Swapping side chains on an antibody Fv against thioredoxin

The chemical problem at this site on Synechococcus elongatus thioredoxin was how to cover a mixed surface. Aromatic and aliphatic side chains lay among charged groups and exposed backbone, spread over loops and helices, so a binder had to bury the greasy parts without leaving polar groups stranded. All the structures and outcomes here came from computation, and no binding was measured.

Target sequence: MLPVVTAQTFSAEVLQAKDPVLVYFWAAWCGPCRLLTPCLEQWHQTASQNLRVVSINADENFTLANRYRLATLPTLIWFADGRIRDRLEGISDREALQTFLKRYQPVANAV

Starting Fv: VH: DVQLQESGPSLVKPSQTLSLTCSVTGDSLTSRPGSWIRKFPGNRLEYMGYVFLRTMKRYNPSLKSRISITRDTSKNQYYLDLNSVTTEDTATYYCANLESGYWGQGTLVTVSA VL: DIVLTQSPATLSVTPGNSVSLSCRASQSVYRELHWYQQKSHESPRLLIKYASERFSGIPSRFRGRGRGTRFRLSINSVETEDFGMYFCQQSFGQLATFGGGTKLEIK

Binder residues are marked HC (heavy chain) or LC (light chain), and unmarked residues belong to the target. Numbering runs sequentially along each chain rather than by an antibody scheme.

Round 1 combined HC T55M + LC E32Y. The threonine, in CDR-H2, hydrogen bonded to the L70 backbone, while the glutamate, in CDR-L1, lay against G31 and R34 and formed a salt bridge with the latter. This sequence was predicted to bind much more loosely than the start, and it was dropped. It had no reliable pose to inspect. Methionine lacks the hydroxyl and tyrosine lacks the charge, so either lost polar pairing could have been responsible.

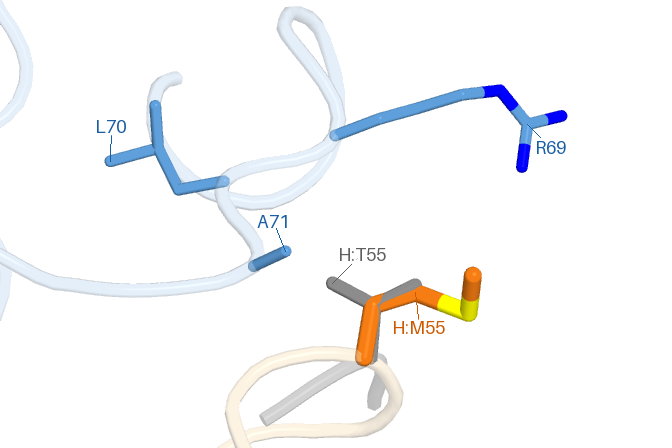
HC T55M near R69, L70 and A71, with the old side chain gray, the new one orange and target residues blue. Throughout, dashed lines are the polar contacts of just the one model drawn; the discussion ignores those that don't recur across predictions.

Round 2 tried HC E99N in CDR-H3, where the glutamate rested against W29. The resulting binder was expected to bind more avidly, and it became the running best. Asparagine touched the same tryptophan, so the contacts alone did not explain the gain. Plausibly a neutral amide cost less to bury beside the indole than a carboxylate did.

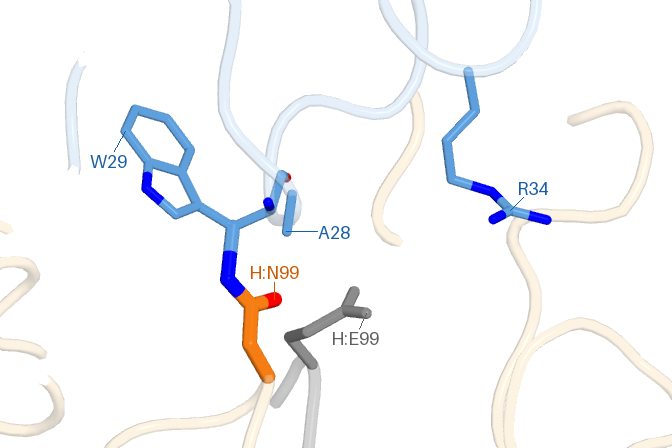
HC E99N with A28, W29 and R34.

Round 3 made the swap LC S91D in CDR-L3, at a serine that only grazed G31. The modeled complex suggested far looser binding than the running best, and the serine stayed. No dependable pose emerged. A carboxylate may have been hard to accommodate so close to the target without a partner, even at a position that had contributed little contact.

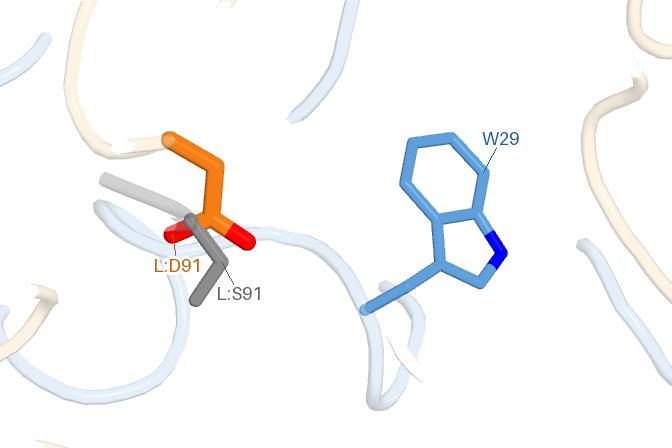
LC S91D with W29.

Round 4 paired LC Y30F + LC Y50N. The first tyrosine, in CDR-L1, leaned on L35, and the second, in CDR-L2, on R34. The sequence containing both swaps was predicted to bind far more loosely and was set aside. Its placement on the target was uncertain. Losing a ring against the arginine seemed the larger chemical change, but the missing hydroxyl at LC 30 could also have mattered.

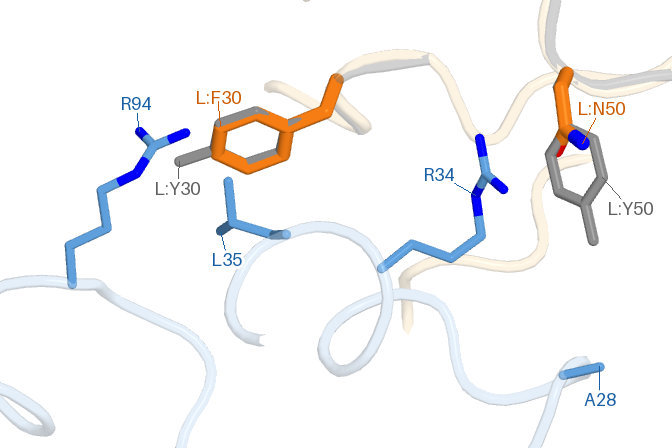
LC Y30F + LC Y50N near R34 and L35, with the variant laid onto the earlier design's pose.

Round 5 brought HC R32M + LC Q94S. The arginine, in CDR-H1, brushed D59, and the glutamine, in CDR-L3, had no consistent contact. This binder was expected to bind about as avidly as the running best, which stayed in place. Methionine likewise brushed D59 and serine found no steady partner, although HC R58 lost a hydrogen bond to T72. Both positions appeared to be doing little in this pose.

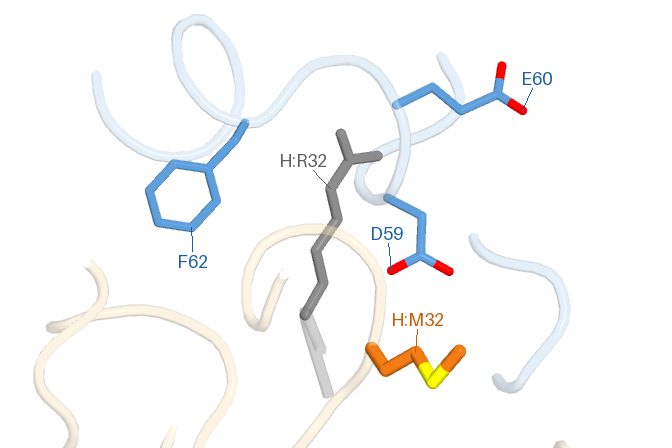
HC R32M with D59, E60 and F62.

Round 6 tested LC F92V, at a CDR-L3 ring that covered G31, P32, L35 and S92. Modeling suggested that the swap greatly loosened binding, so it was not kept. The variant could not be placed with confidence. Valine is hydrophobic too, but it was probably too short to span the patch and offered no flat face to the glycine and proline.

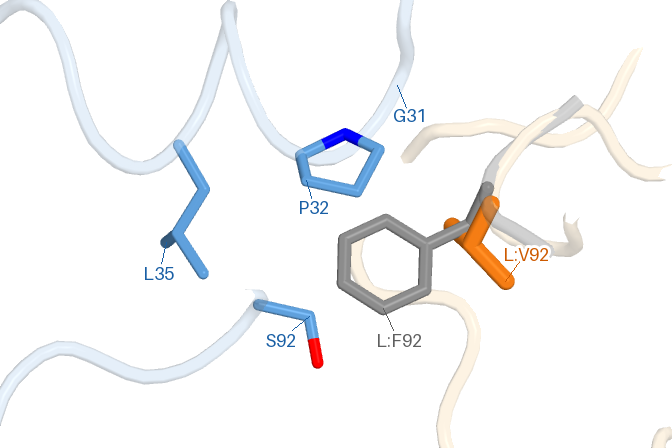
LC F92V near G31, P32, L35 and S92, with the variant laid onto the earlier design's pose.

Round 7 changed neighbors in CDR-H1 with HC R32K + HC P33H. The arginine had been skimming D59, and the proline sat against W29. This sequence was predicted to bind more tightly, and it took over as the running best. Lysine now lay against F62, histidine kept the W29 contact, and HC Y50 also reached W29. Fuller packing around the target's aromatic rings was a likely reason, though the credit belonged to the pair.

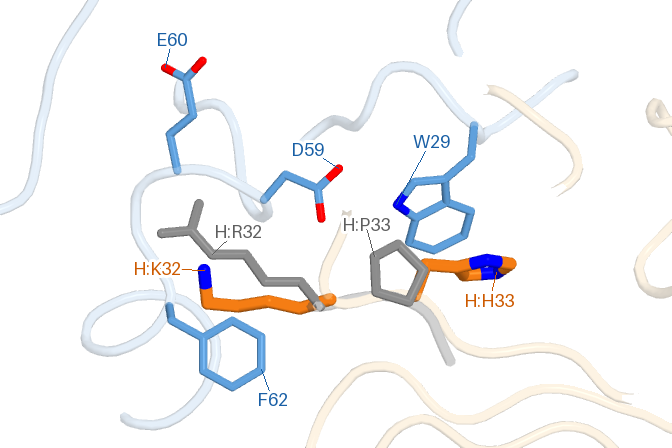
HC R32K + HC P33H with W29, D59, E60 and F62.

Round 8 tried HC H33P + HC M56F. The histidine touched W29, and the methionine, in CDR-H2, nestled among W29, L70, A71, T72 and L73. The binder was expected to bind much less avidly than the running best and was discarded. No trustworthy pose was found. Since earlier designs had docked with proline at HC 33, I suspected that a rigid ring fitted poorly where methionine could bend, but the swaps were not separated.

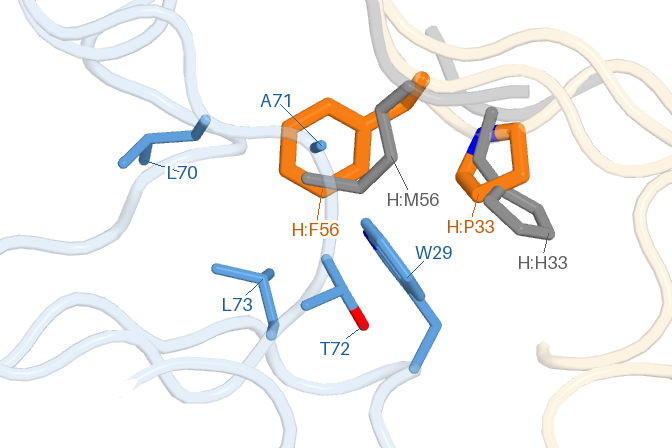
HC H33P + HC M56F with W29, L70, A71, T72 and L73.

Round 9 introduced HC F52L in CDR-H2, where the phenylalanine contacted W29, A58, D59 and F62. The modeled complex pointed to far looser binding, and the phenylalanine was retained. Leucine reached only F62, and HC M56 lost touch with T72. The ring had apparently bridged the space between W29 and F62, which the smaller side chain could not fill.

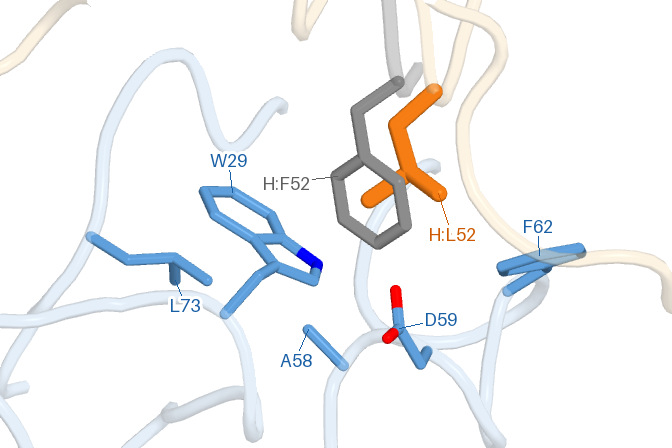
HC F52L with W29, A58, D59, F62 and L73.

Round 10 combined HC F52W + LC S91D, replacing that same ring along with the serine, which by then grazed G31 and P32. The sequence was predicted to bind more loosely, and neither swap was adopted. Tryptophan kept the old contacts, added L73 and hydrogen bonded to D59, while aspartate still only grazed its neighbors. However, HC Y50 left W29, HC M56 left L73, and HC T55 lost its bond to the L70 backbone. The indole may have crowded the loop, but the aspartate had already been costly alone, so tryptophan could not be blamed with any certainty.

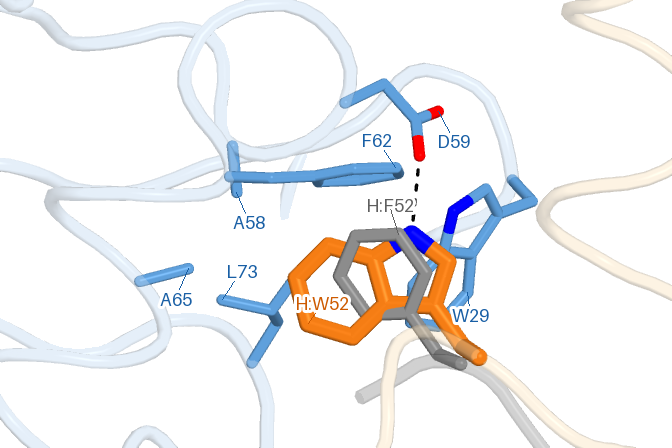
HC F52W with W29, A58, D59, F62 and L73.

Round 11 made the adjacent swaps LC S91N + LC F92Y. The serine lightly touched G31 and P32, and the phenylalanine covered both of them plus L35 and S92. This binder was expected to bind far less avidly, leaving the running best unchanged. There was no credible pose to read. Asparagine, like aspartate, might have been too large at LC 91, or the tyrosine hydroxyl might have been buried without a partner.

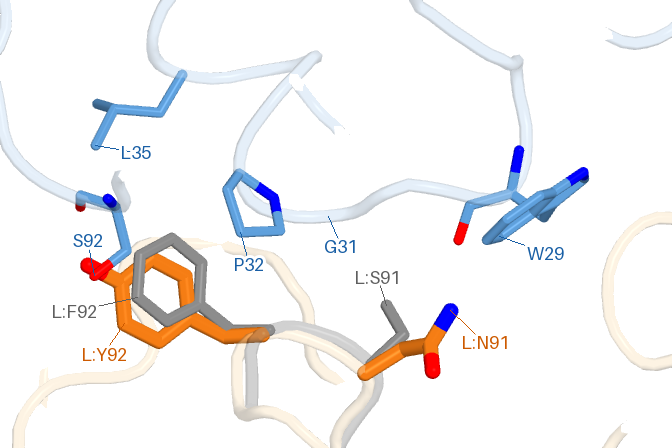
LC S91N + LC F92Y near W29, G31, P32, L35 and S92, with the variant laid onto the earlier design's pose.

Round 12 took HC L53T + HC R58G, both in CDR-H2. The leucine rested on F62, A65 and L70, and the arginine hydrogen bonded to T72 and the A71 backbone. The model suggested much tighter binding, and this became the running best. Threonine touched F62 and N66, glycine made no steady contact, and HC S31 gained a hydrogen bond to D59. Meanwhile HC Y50 came off W29 and the framework residue HC R71 came off F62. With so much given up, the contacts did not readily explain the gain. Perhaps trimming bulk let the heavy chain settle more comfortably, though neither swap was tested alone.

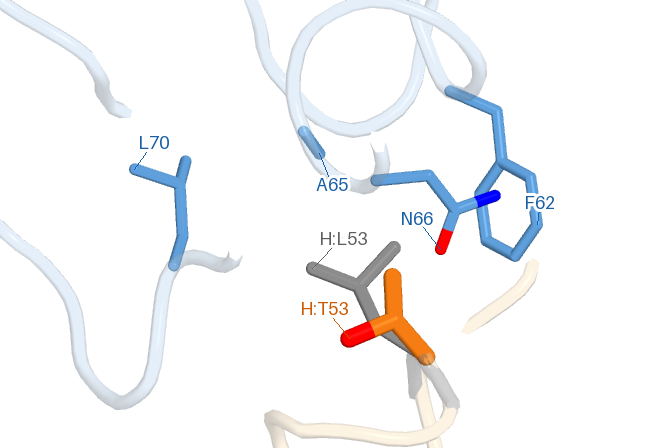
HC L53T with F62, A65, N66 and L70.

Round 13 tested HC S31R in CDR-H1, where the serine hydrogen bonded to W29 and D59. The sequence containing it was predicted to bind more loosely, so the serine remained. Arginine lay against F62 instead. HC K32 left F62 and gave up the bond from its own backbone to D59, while gaining packing on D59, a bond to that residue's backbone and a salt bridge with E60. The new charge pair apparently did not repay the loss of the serine's close hydrogen bonds.

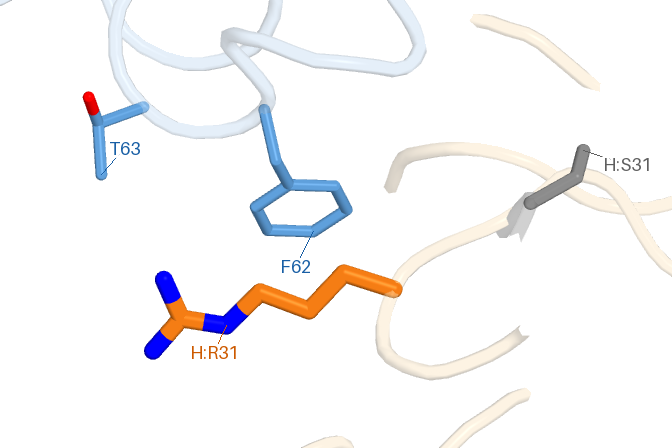
HC S31R near F62 and T63, with the old binder laid onto the new pose.

Round 14 tried LC F92W at the ring covering G31, P32, L35 and S92. The binder was expected to bind about as avidly as the running best, and the swap was not carried forward. Tryptophan touched the same residues, suggesting that the patch had room for a larger ring but nothing more to offer it.

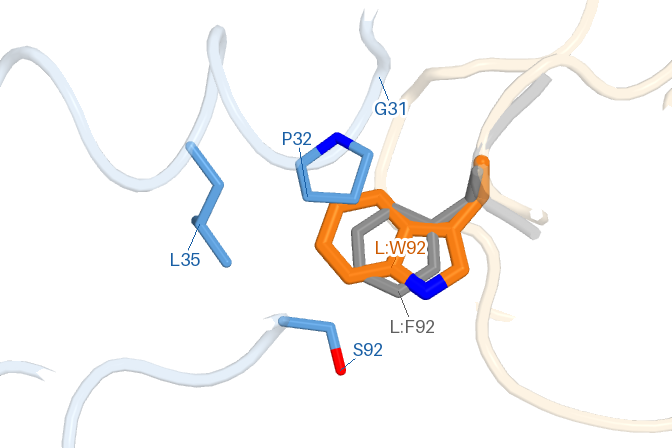
LC F92W with G31, P32, L35 and S92.

Round 15 joined HC T55I + LC F92H. The threonine lay against R69 and hydrogen bonded to the L70 backbone, while the phenylalanine covered its usual patch around P32. The modeled complex suggested looser binding, and the pair was dropped. Isoleucine touched R69 and A71 without the hydrogen bond, and histidine held P32 and S92 but lost G31 and L35. Either the missing hydroxyl or the smaller, more polar ring could have accounted for the decline.

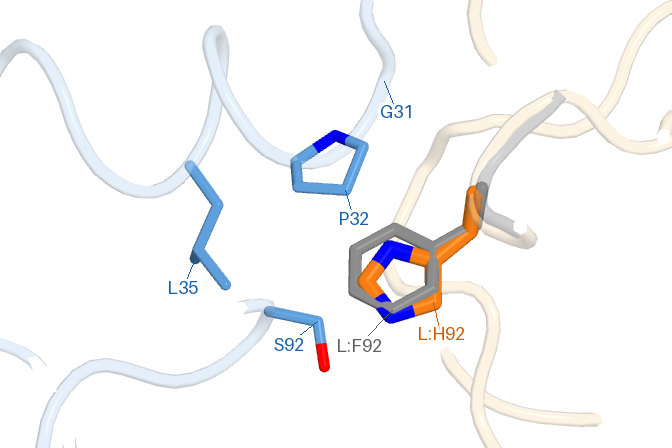
LC F92H with G31, P32, L35 and S92.

Round 16 restored starting residues with HC K32R + HC H33P. The lysine lay on F62 and bonded to D59 through its backbone, and the histidine touched W29. This sequence was predicted to bind much more loosely and was not kept. Proline still met W29, but arginine only brushed D59, and both HC S31 and HC F52 lost their hold on that aspartate. On F62, HC T30 and HC R71 replaced HC T73, and HC M56 gained a backbone hydrogen bond with L70. I inferred that lysine and histidine together helped position CDR-H1 against D59.

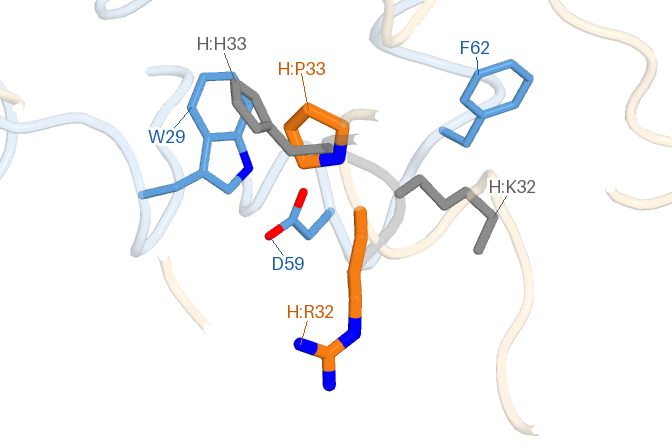
HC K32R + HC H33P with W29, D59 and F62.

The overall best was the round 12 design, carrying HC R32K + HC P33H + HC L53T + HC R58G + HC E99N and an unchanged light chain. It had a confidently modeled interface and was predicted to bind far more tightly than the start.

Final Fv: VH: DVQLQESGPSLVKPSQTLSLTCSVTGDSLTSKHGSWIRKFPGNRLEYMGYVFTRTMKGYNPSLKSRISITRDTSKNQYYLDLNSVTTEDTATYYCANLNSGYWGQGTLVTVSA VL: DIVLTQSPATLSVTPGNSVSLSCRASQSVYRELHWYQQKSHESPRLLIKYASERFSGIPSRFRGRGRGTRFRLSINSVETEDFGMYFCQQSFGQLATFGGGTKLEIK

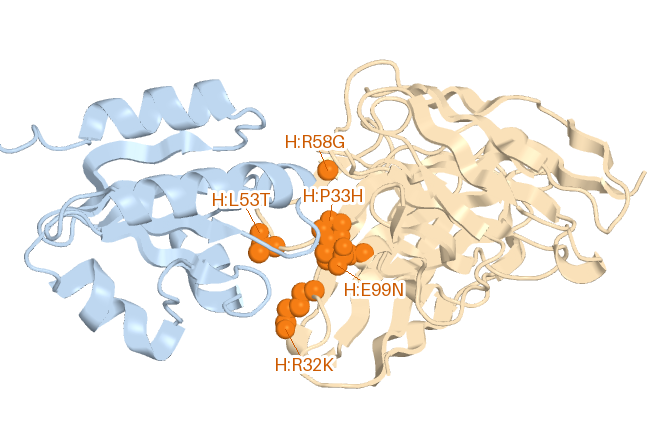
The whole final complex, with the target pale blue, the binder pale orange and side chains that differ from the start as orange spheres.

On the heavy chain, the predictions favored surrounding W29 and F62, with phenylalanine at HC 52 spanning them and neutral asparagine at HC 99 beside the tryptophan. They favored a small hydrogen-bonding serine at HC 31 for W29 and D59. Lysine with histidine at HC 32 and 33, and threonine with glycine at HC 53 and 58, were each supported as pairs. The best design also kept flexible methionine at HC 56 along the L70 to L73 loop and threonine at HC 55 bonded to the L70 backbone, although these were only ever replaced alongside other swaps.

On the light chain, the predictions favored a broad, mostly nonpolar ring at LC 92, phenylalanine or tryptophan, over G31, P32 and L35, with a small serine beside it at LC 91. Glutamate at LC 32 and tyrosines at LC 30 and 50 were worth keeping against R34 and L35, again on evidence from paired swaps. The changes to avoid, by these predictions, were shrinking HC 52 or LC 92 to an aliphatic side chain, putting aspartate at LC 91, and replacing the serine at HC 31 with a long charged arginine.